# Nanobody variants against the transcriptional regulator TrmB

An arginine on a loop, next to a cluster of acidic side chains, marks this largely helical site on TrmB, a sugar-specific transcriptional regulator from Nitrososphaerota. Nothing here is assayed: all structures and effects on binding are a model's predictions.

Target sequence: MEKSLLIQYLGDTPKLRIIDFFLENRSDYSKKEIIENTGISKTTFYKVWDDLVQFGIVKETRKYGMAQLYTLDESNPVIKKFMALDAELAKQAMKKATNKLAVAS

Starting nanobody: QVQLVESGGGLVQAGGSLRLSCAASRNIPRYPISAWFRRAPGKEREFVAAIYTRSDFTYYADSVKGRFTISRDHAKNTVSLQMNSLRPEDTAVYYCAIARTFLLLFLPEGYDYWGQGTRVTVSA

In silico complex, binder last:
Amino acid sequence: MEKSLLIQYLGDTPKLRIIDFFLENRSDYSKKEIIENTGISKTTFYKVWDDLVQFGIVKETRKYGMAQLYTLDESNPVIKKFMALDAELAKQAMKKATNKLAVAS
Amino acid sequence: QVQLVESGGGLVQAGGSLRLSCAASRNIPRYPISAWFRRAPGKEREFVAAIYTRSDFTYYADSVKGRFTISRDHAKNTVSLQMNSLRPEDTAVYYCAIARTFLLLFLPEGYDYWGQGTRVTVSA
């Protein structure tokens, strides 16, 4: 199972896996949905979740039924820099793809 | 099982506009590249546009740059291609596709899932 460029470059940690999930899935989700989709244990998730909220990495959006939904706070400069890093890794991968086209021809 | 379904094709006069949509039956983890290709009569499939959905970074073939805009609606899990200032040479079947890596970004071989296509005809 291939990991994102961001995870490959920085390593696979619970906090980063949650950030990576939101980069891959640019919407809002309940905590249950985040746990299910990241594969992080419930115990580990709650240990890191308070940090993500405290540092403004995630924010509340709306309620759906009884569940509070959350998303990545894209106005946060820290998140903007994560997105810029992810974008730069993608640009480097595109450059490699272009070079591969030239060689394969 | 993933299905990609294109819509929005049709007949339009030169200079007109169309908006294509591509819907996925479910979210597919680690397929962050969505693209449009097209196949004109008697030609090979050619790259039109791609979007890196993690950062909404986009890339366009030179022939469509400035006229076409690829975008993603993350809530609806759809990718759209807004086609403006259409020309007869834009006539083709348009396909959406998704890929895991940038390795073969501009080649059909780089894409794992494809829609059936939607026909766009631009009359002179």

Numbering runs sequentially along each chain, without an antibody scheme. Every edit is to the nanobody, whose binding loops are CDR1 to CDR3. Each variant is built on and compared with the current lead, initially the starting design.

## Arginine 30 to histidine

With histidine at CDR1 position 30, predicted binding is essentially unchanged. Both residues rest against target Met1 and hydrogen-bond to target Glu24 through their backbone, which needs no particular side chain. The edit is not kept.

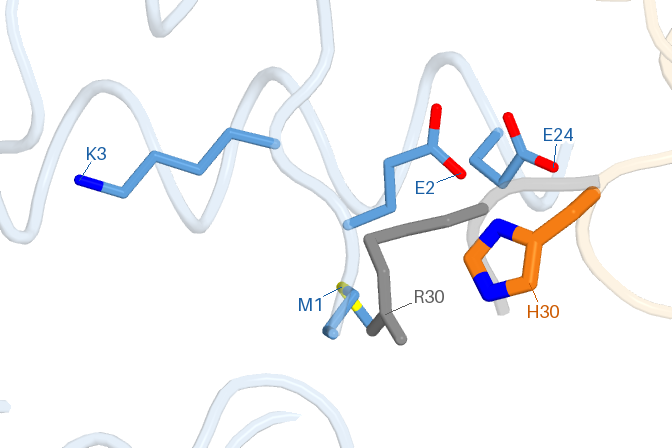
Arginine 30 (gray) to histidine (orange), with target Met1, Glu2, Lys3 and Glu24 in blue. Only one of the repeated predictions is pictured each time, with dashes for its possible hydrogen bonds; only those that persist from model to model count as bonds in the text.

## Arginine 54 to valine, phenylalanine 102 to glutamine, leucine 105 to tyrosine

These edits to CDR2 and CDR3 weaken the modelled interaction. In the lead, Arg54 forms salt bridges with target Asp20, Glu24 and Asp86, Phe102 lies against target Leu5, Ala90 and Ala93, and Leu105 meets target Met94. The variant cannot be placed reliably, and lost charge or disturbed hydrophobic packing could be responsible.

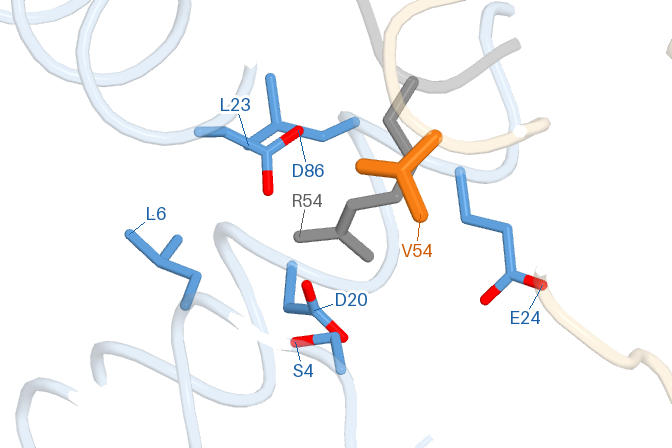
Arginine 54 to valine, with target Asp20, Leu23, Glu24 and Asp86.

## Arginine 54 to glycine

Glycine at position 54 alone reduces predicted binding. No dependable bound structure emerges, but glycine has nothing to offer the target's acidic cluster, suggesting that the arginine's salt bridges help anchor CDR2.

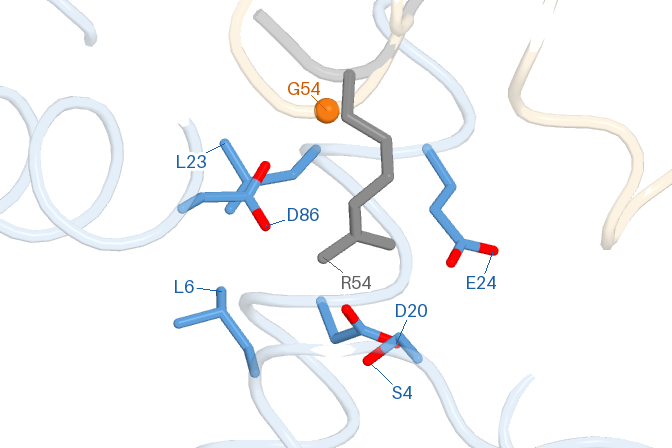
Arginine 54 to glycine, with target Asp20, Leu23, Glu24 and Asp86.

## Tyrosine 52 to aspartate

With aspartate at CDR2 position 52, the nanobody is less likely to bind, by the model. Tyr52 hydrogen-bonds to target Asp86 and packs against it and Ala90. The new geometry is uncertain, but aspartate probably forfeits that packing while bringing negative charge toward an acid.

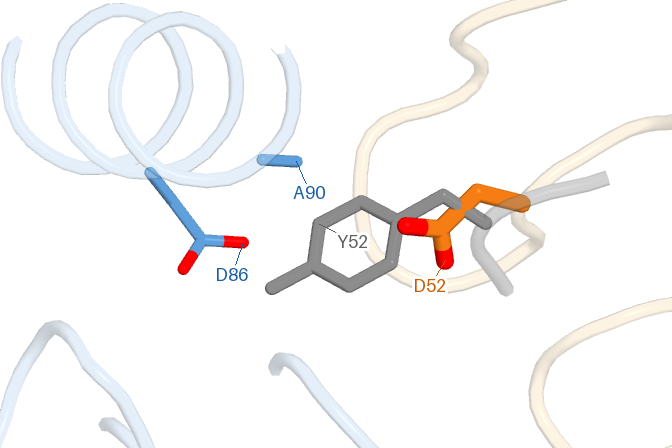
Tyrosine 52 to aspartate, with target Asp86 and Ala90.

## Serine 55 to phenylalanine

Phenylalanine at CDR2 position 55 leaves predicted binding about the same. Serine only grazes the target, whereas the ring lies on target Asp86, Ala87 and Ala90. The nanobody shifts: its Asn27 gains hydrogen bonds to target Ser27 and Asp28, but its Tyr52 loses hold of Asp86. Gains and losses may cancel, and serine stays.

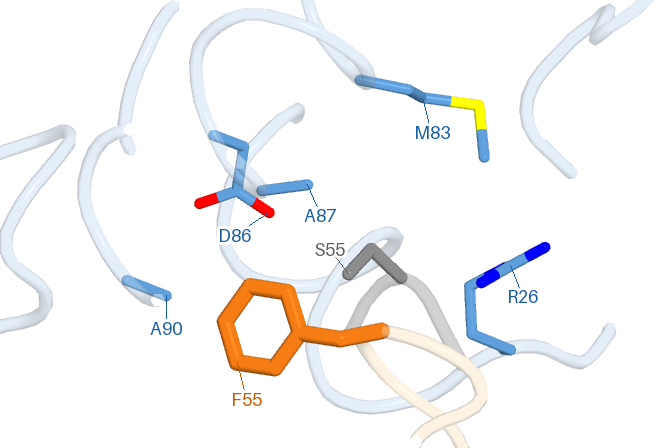
Serine 55 to phenylalanine, with target Asp86, Ala87 and Ala90.

## Isoleucine 28 to tyrosine

The modelled interaction is about as strong with tyrosine at CDR1 position 28. Neither side chain touches the target consistently. A salt bridge appears elsewhere, between nanobody Arg100 and target Glu2, but the starting design remains the current lead.

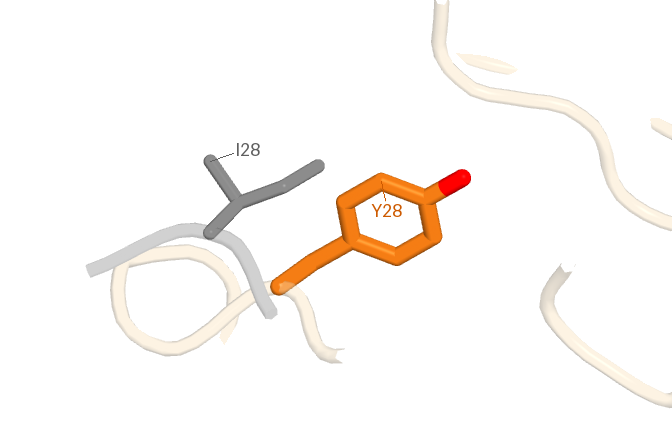
Isoleucine 28 to tyrosine, with no target residue near enough to draw.

## Phenylalanine 57 to aspartate

Aspartate at CDR2 position 57 improves predicted binding. The ring merely brushes target Lys91, while aspartate forms a salt bridge with it, a plausible source of the gain. Nanobody Arg100 also pairs with target Glu2, and nanobody Leu103 and Leu104 reach target Ala97 and Leu101, respectively. This variant becomes the current lead.

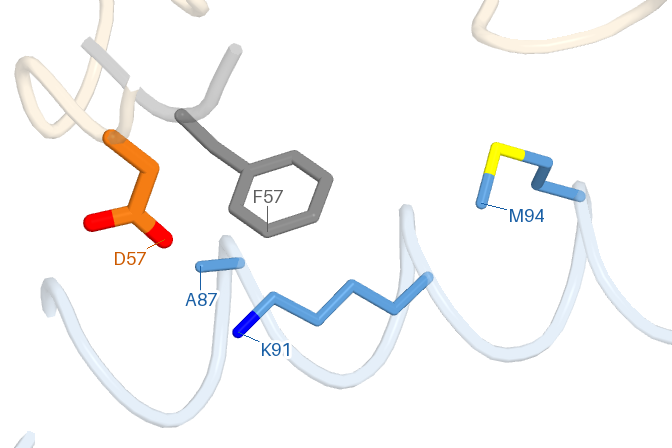
Phenylalanine 57 to aspartate, with target Ala87, Lys91 and Met94.

## Arginine 100 to glutamate

With glutamate at CDR3 position 100, the modelled interaction gets weaker. The lead's arginine forms a salt bridge with target Glu2, so reversing the charge likely turns attraction into repulsion, although the model finds no convincing arrangement for the variant.

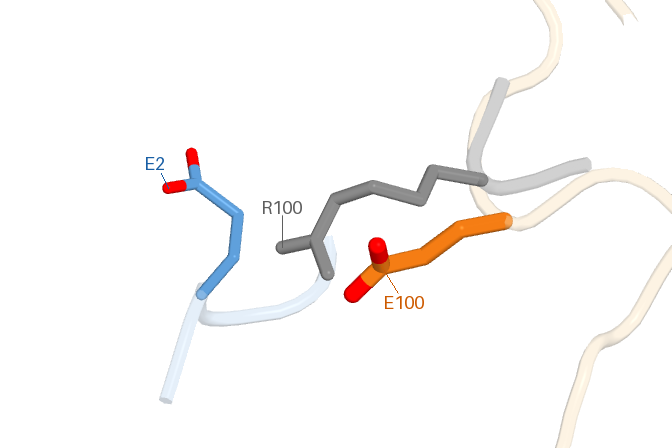
Arginine 100 to glutamate, with target Glu2.

## Arginine 30 to histidine, tyrosine 52 to phenylalanine, arginine 54 to tyrosine

Predicted binding is greatly reduced by this combination, and the complex is uncertain. Phenylalanine lacks the hydroxyl that Tyr52 offers target Asp86, and tyrosine cannot reproduce the salt bridges of Arg54. Since His30 alone is neutral in the starting design, the CDR2 edits are the likelier causes, in unknown shares.

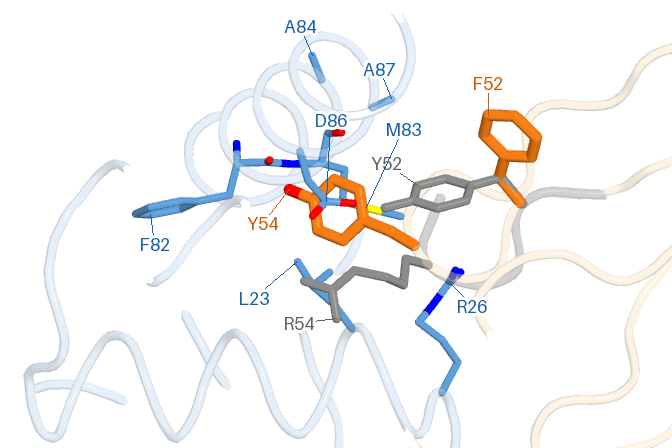
Arginine 54 to tyrosine and tyrosine 52 to phenylalanine, overlaid on the lead's pose, with target Leu23, Arg26 and Asp86.

## Arginine 30 to lysine, threonine 53 to tyrosine, arginine 54 to lysine

This variant is far less likely to bind, by the model, and has no trustworthy placement. In the lead, Arg30 contacts target Met1, Glu2 and Glu24, and the Thr53 backbone hydrogen-bonds to target Arg26. Lysine keeps the charge but lacks arginine's broad guanidinium group, which may be needed at position 54 to span the acids. The bulk of Tyr53 or the change at position 30 could also contribute.

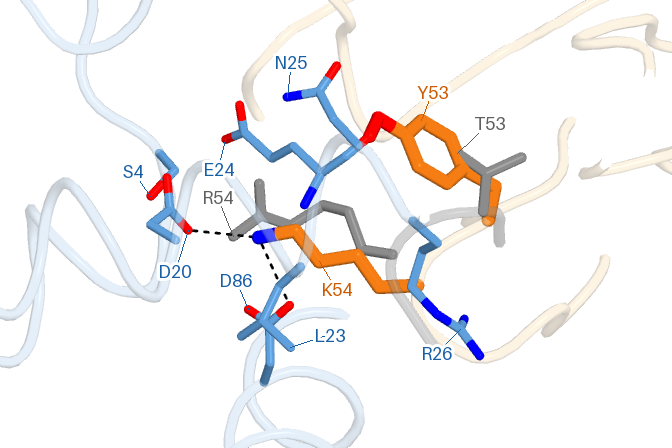
Arginine 54 to lysine and threonine 53 to tyrosine, with target Asp20, Glu24, Arg26 and Asp86.

## Arginine 30 to glycine, threonine 58 to alanine, phenylalanine 106 to leucine

With these edits, one in each CDR, the modelled interaction gets much stronger. Leu106 settles against target Thr98 and Leu101, where phenylalanine has no lasting contact. Gly30 gives up target Met1 and Glu2 and only skims Glu24, while position 58 stays off the interface.

The nanobody also moves, so that its Arg54, Ser55 and Asp57 pack against target Glu24, Ala87 and Lys91, respectively. Its Asp56 loses a salt bridge to target Arg26, and its Leu103 and Leu104 lose their packing. A better overall fit may explain the gain, but no single edit can be credited. All three pass into the current lead.

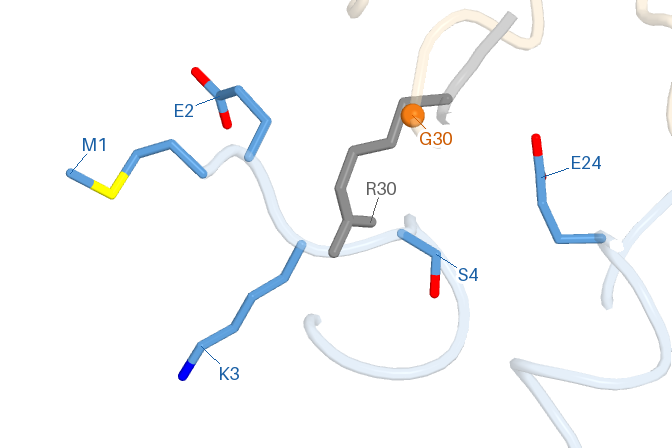
Arginine 30 to glycine, with target Met1, Glu2 and Glu24.

## Aspartate 56 to glycine

Predicted binding is improved with glycine at CDR2 position 56. Neither residue holds a steady contact, and nanobody Leu106 loses touch with target Leu101, so the contacts do not explain the result. Glycine may ease the loop's turn. The edit is carried forward.

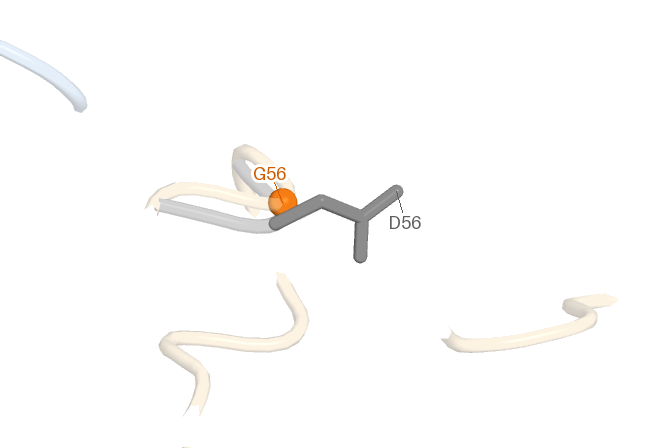
Aspartate 56 to glycine, with no target residue near enough to draw.

## Tyrosine 31 to leucine, arginine 54 to tyrosine, phenylalanine 102 to isoleucine

Together these edits sharply reduce predicted binding, leaving no reliable complex. In the lead, Tyr31 of CDR1 scarcely meets target Glu24, whereas Arg54 engages the acidic cluster and Phe102 covers target Leu5, Ala90, Ala93 and Met94. Losing the arginine probably matters, and isoleucine may fill the hydrophobic patch less well, but the effects cannot be separated.

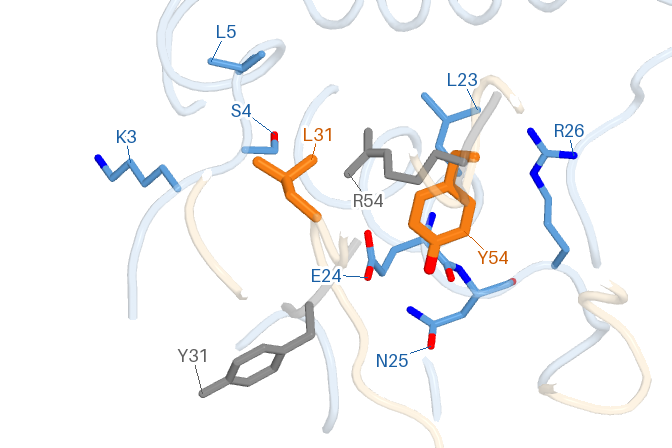
Arginine 54 to tyrosine and tyrosine 31 to leucine, overlaid on the lead's pose, with target Leu23, Glu24 and Arg26.

## Arginine 54 to leucine

Leucine at position 54 makes the modelled interaction much weaker, with no well-defined binding mode. It could in principle mimic arginine's packing against target Leu23, but cannot pair with Asp20, Glu24 or Asp86. Hydrophobic bulk appears to be no substitute here.

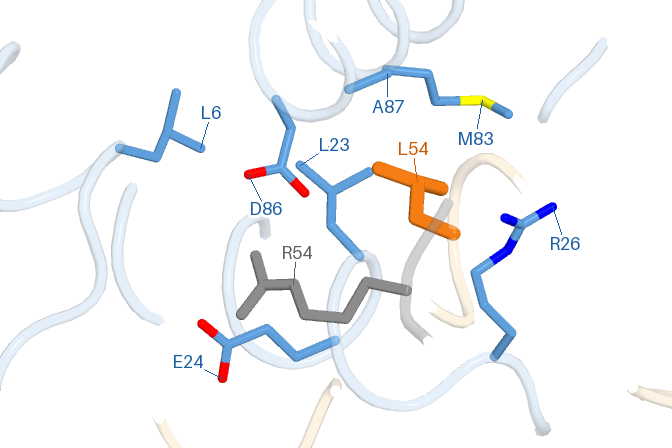
Arginine 54 to leucine, with target Leu23, Glu24, Arg26 and Asp86.

## Serine 55 to aspartate

Carrying aspartate at position 55, the nanobody is far less likely to bind, by the model. Serine's contact with target Ala87 gives way to a salt bridge with target Arg26, and nanobody Tyr59 reaches target Met94. These contacts alone do not account for the decline. The carboxylate may be costly to strip of water, or sit too near the target's acids.

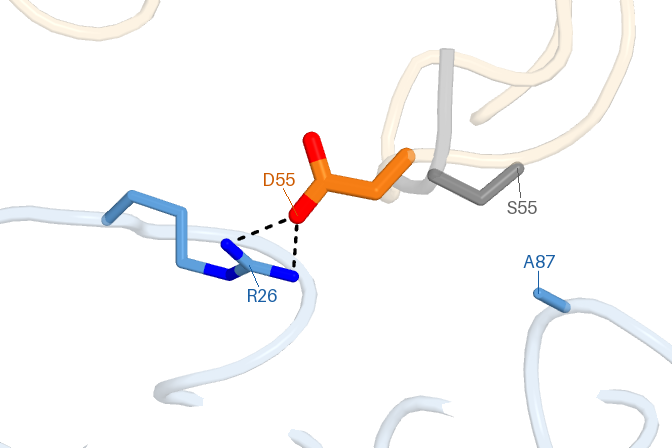
Serine 55 to aspartate, with target Arg26 and Ala87.

## Serine 55 to alanine, aspartate 57 to tyrosine, leucine 106 to glycine

Under these edits, predicted binding is greatly reduced. Ala55 keeps the contact with target Ala87. Tyr57 lies against target Lys91 and Met94 but forfeits the salt bridge, and Gly106 loses target Thr98, although nanobody Leu107 gains target Leu101. The lost charge pair and leucine packing are plausible causes, neither tested alone here.

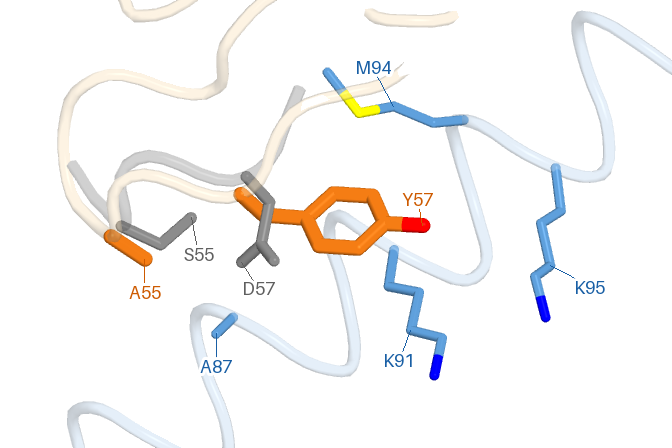
Aspartate 57 to tyrosine and serine 55 to alanine, with target Ala87, Lys91, Met94 and Lys95.

## The resulting design and what the site favors

The best design of the series combines arginine 30 to glycine, aspartate 56 to glycine, phenylalanine 57 to aspartate, threonine 58 to alanine and phenylalanine 106 to leucine. Its interface is modelled with confidence, and predicted binding is much improved over the start.

Final sequence: QVQLVESGGGLVQAGGSLRLSCAASRNIPGYPISAWFRRAPGKEREFVAAIYTRSGDAYYADSVKGRFTISRDHAKNTVSLQMNSLRPEDTAVYYCAIARTFLLLLLPEGYDYWGQGTRVTVSA

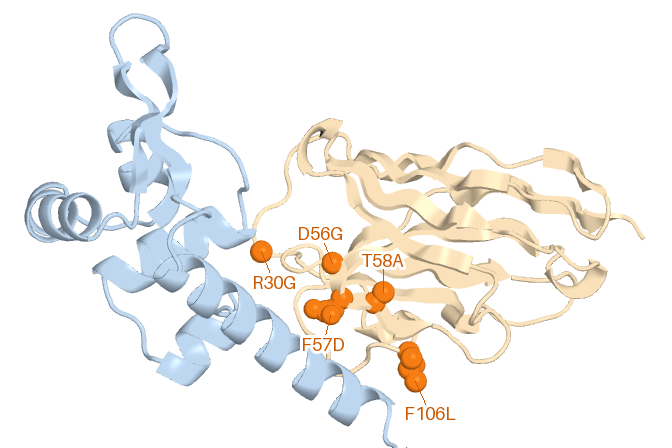
The whole final complex, with the target pale blue, the nanobody pale orange and side chains that differ from the start as orange spheres.

The predictions favor a CDR2 matched to the target's charges: arginine at 54 for target Asp20, Glu24 and Asp86, tyrosine at 52 to hydrogen-bond with Asp86, and aspartate at 57 opposite Lys91. Glycine is preferred to aspartate at 56. In CDR3, the favored design presents hydrophobic Phe102, Leu105 and Leu106 to target Leu5 and the helix from Ala90 to Thr98, although these positions, like Gly30, are supported only by combined edits.

The model disfavors every variant that replaces Arg54, as well as acids at nanobody positions 52, 55 and 100. Added aromatic bulk at 28 or 55 brings no predicted gain, and a new salt bridge seems to help only where its surroundings suit the charge.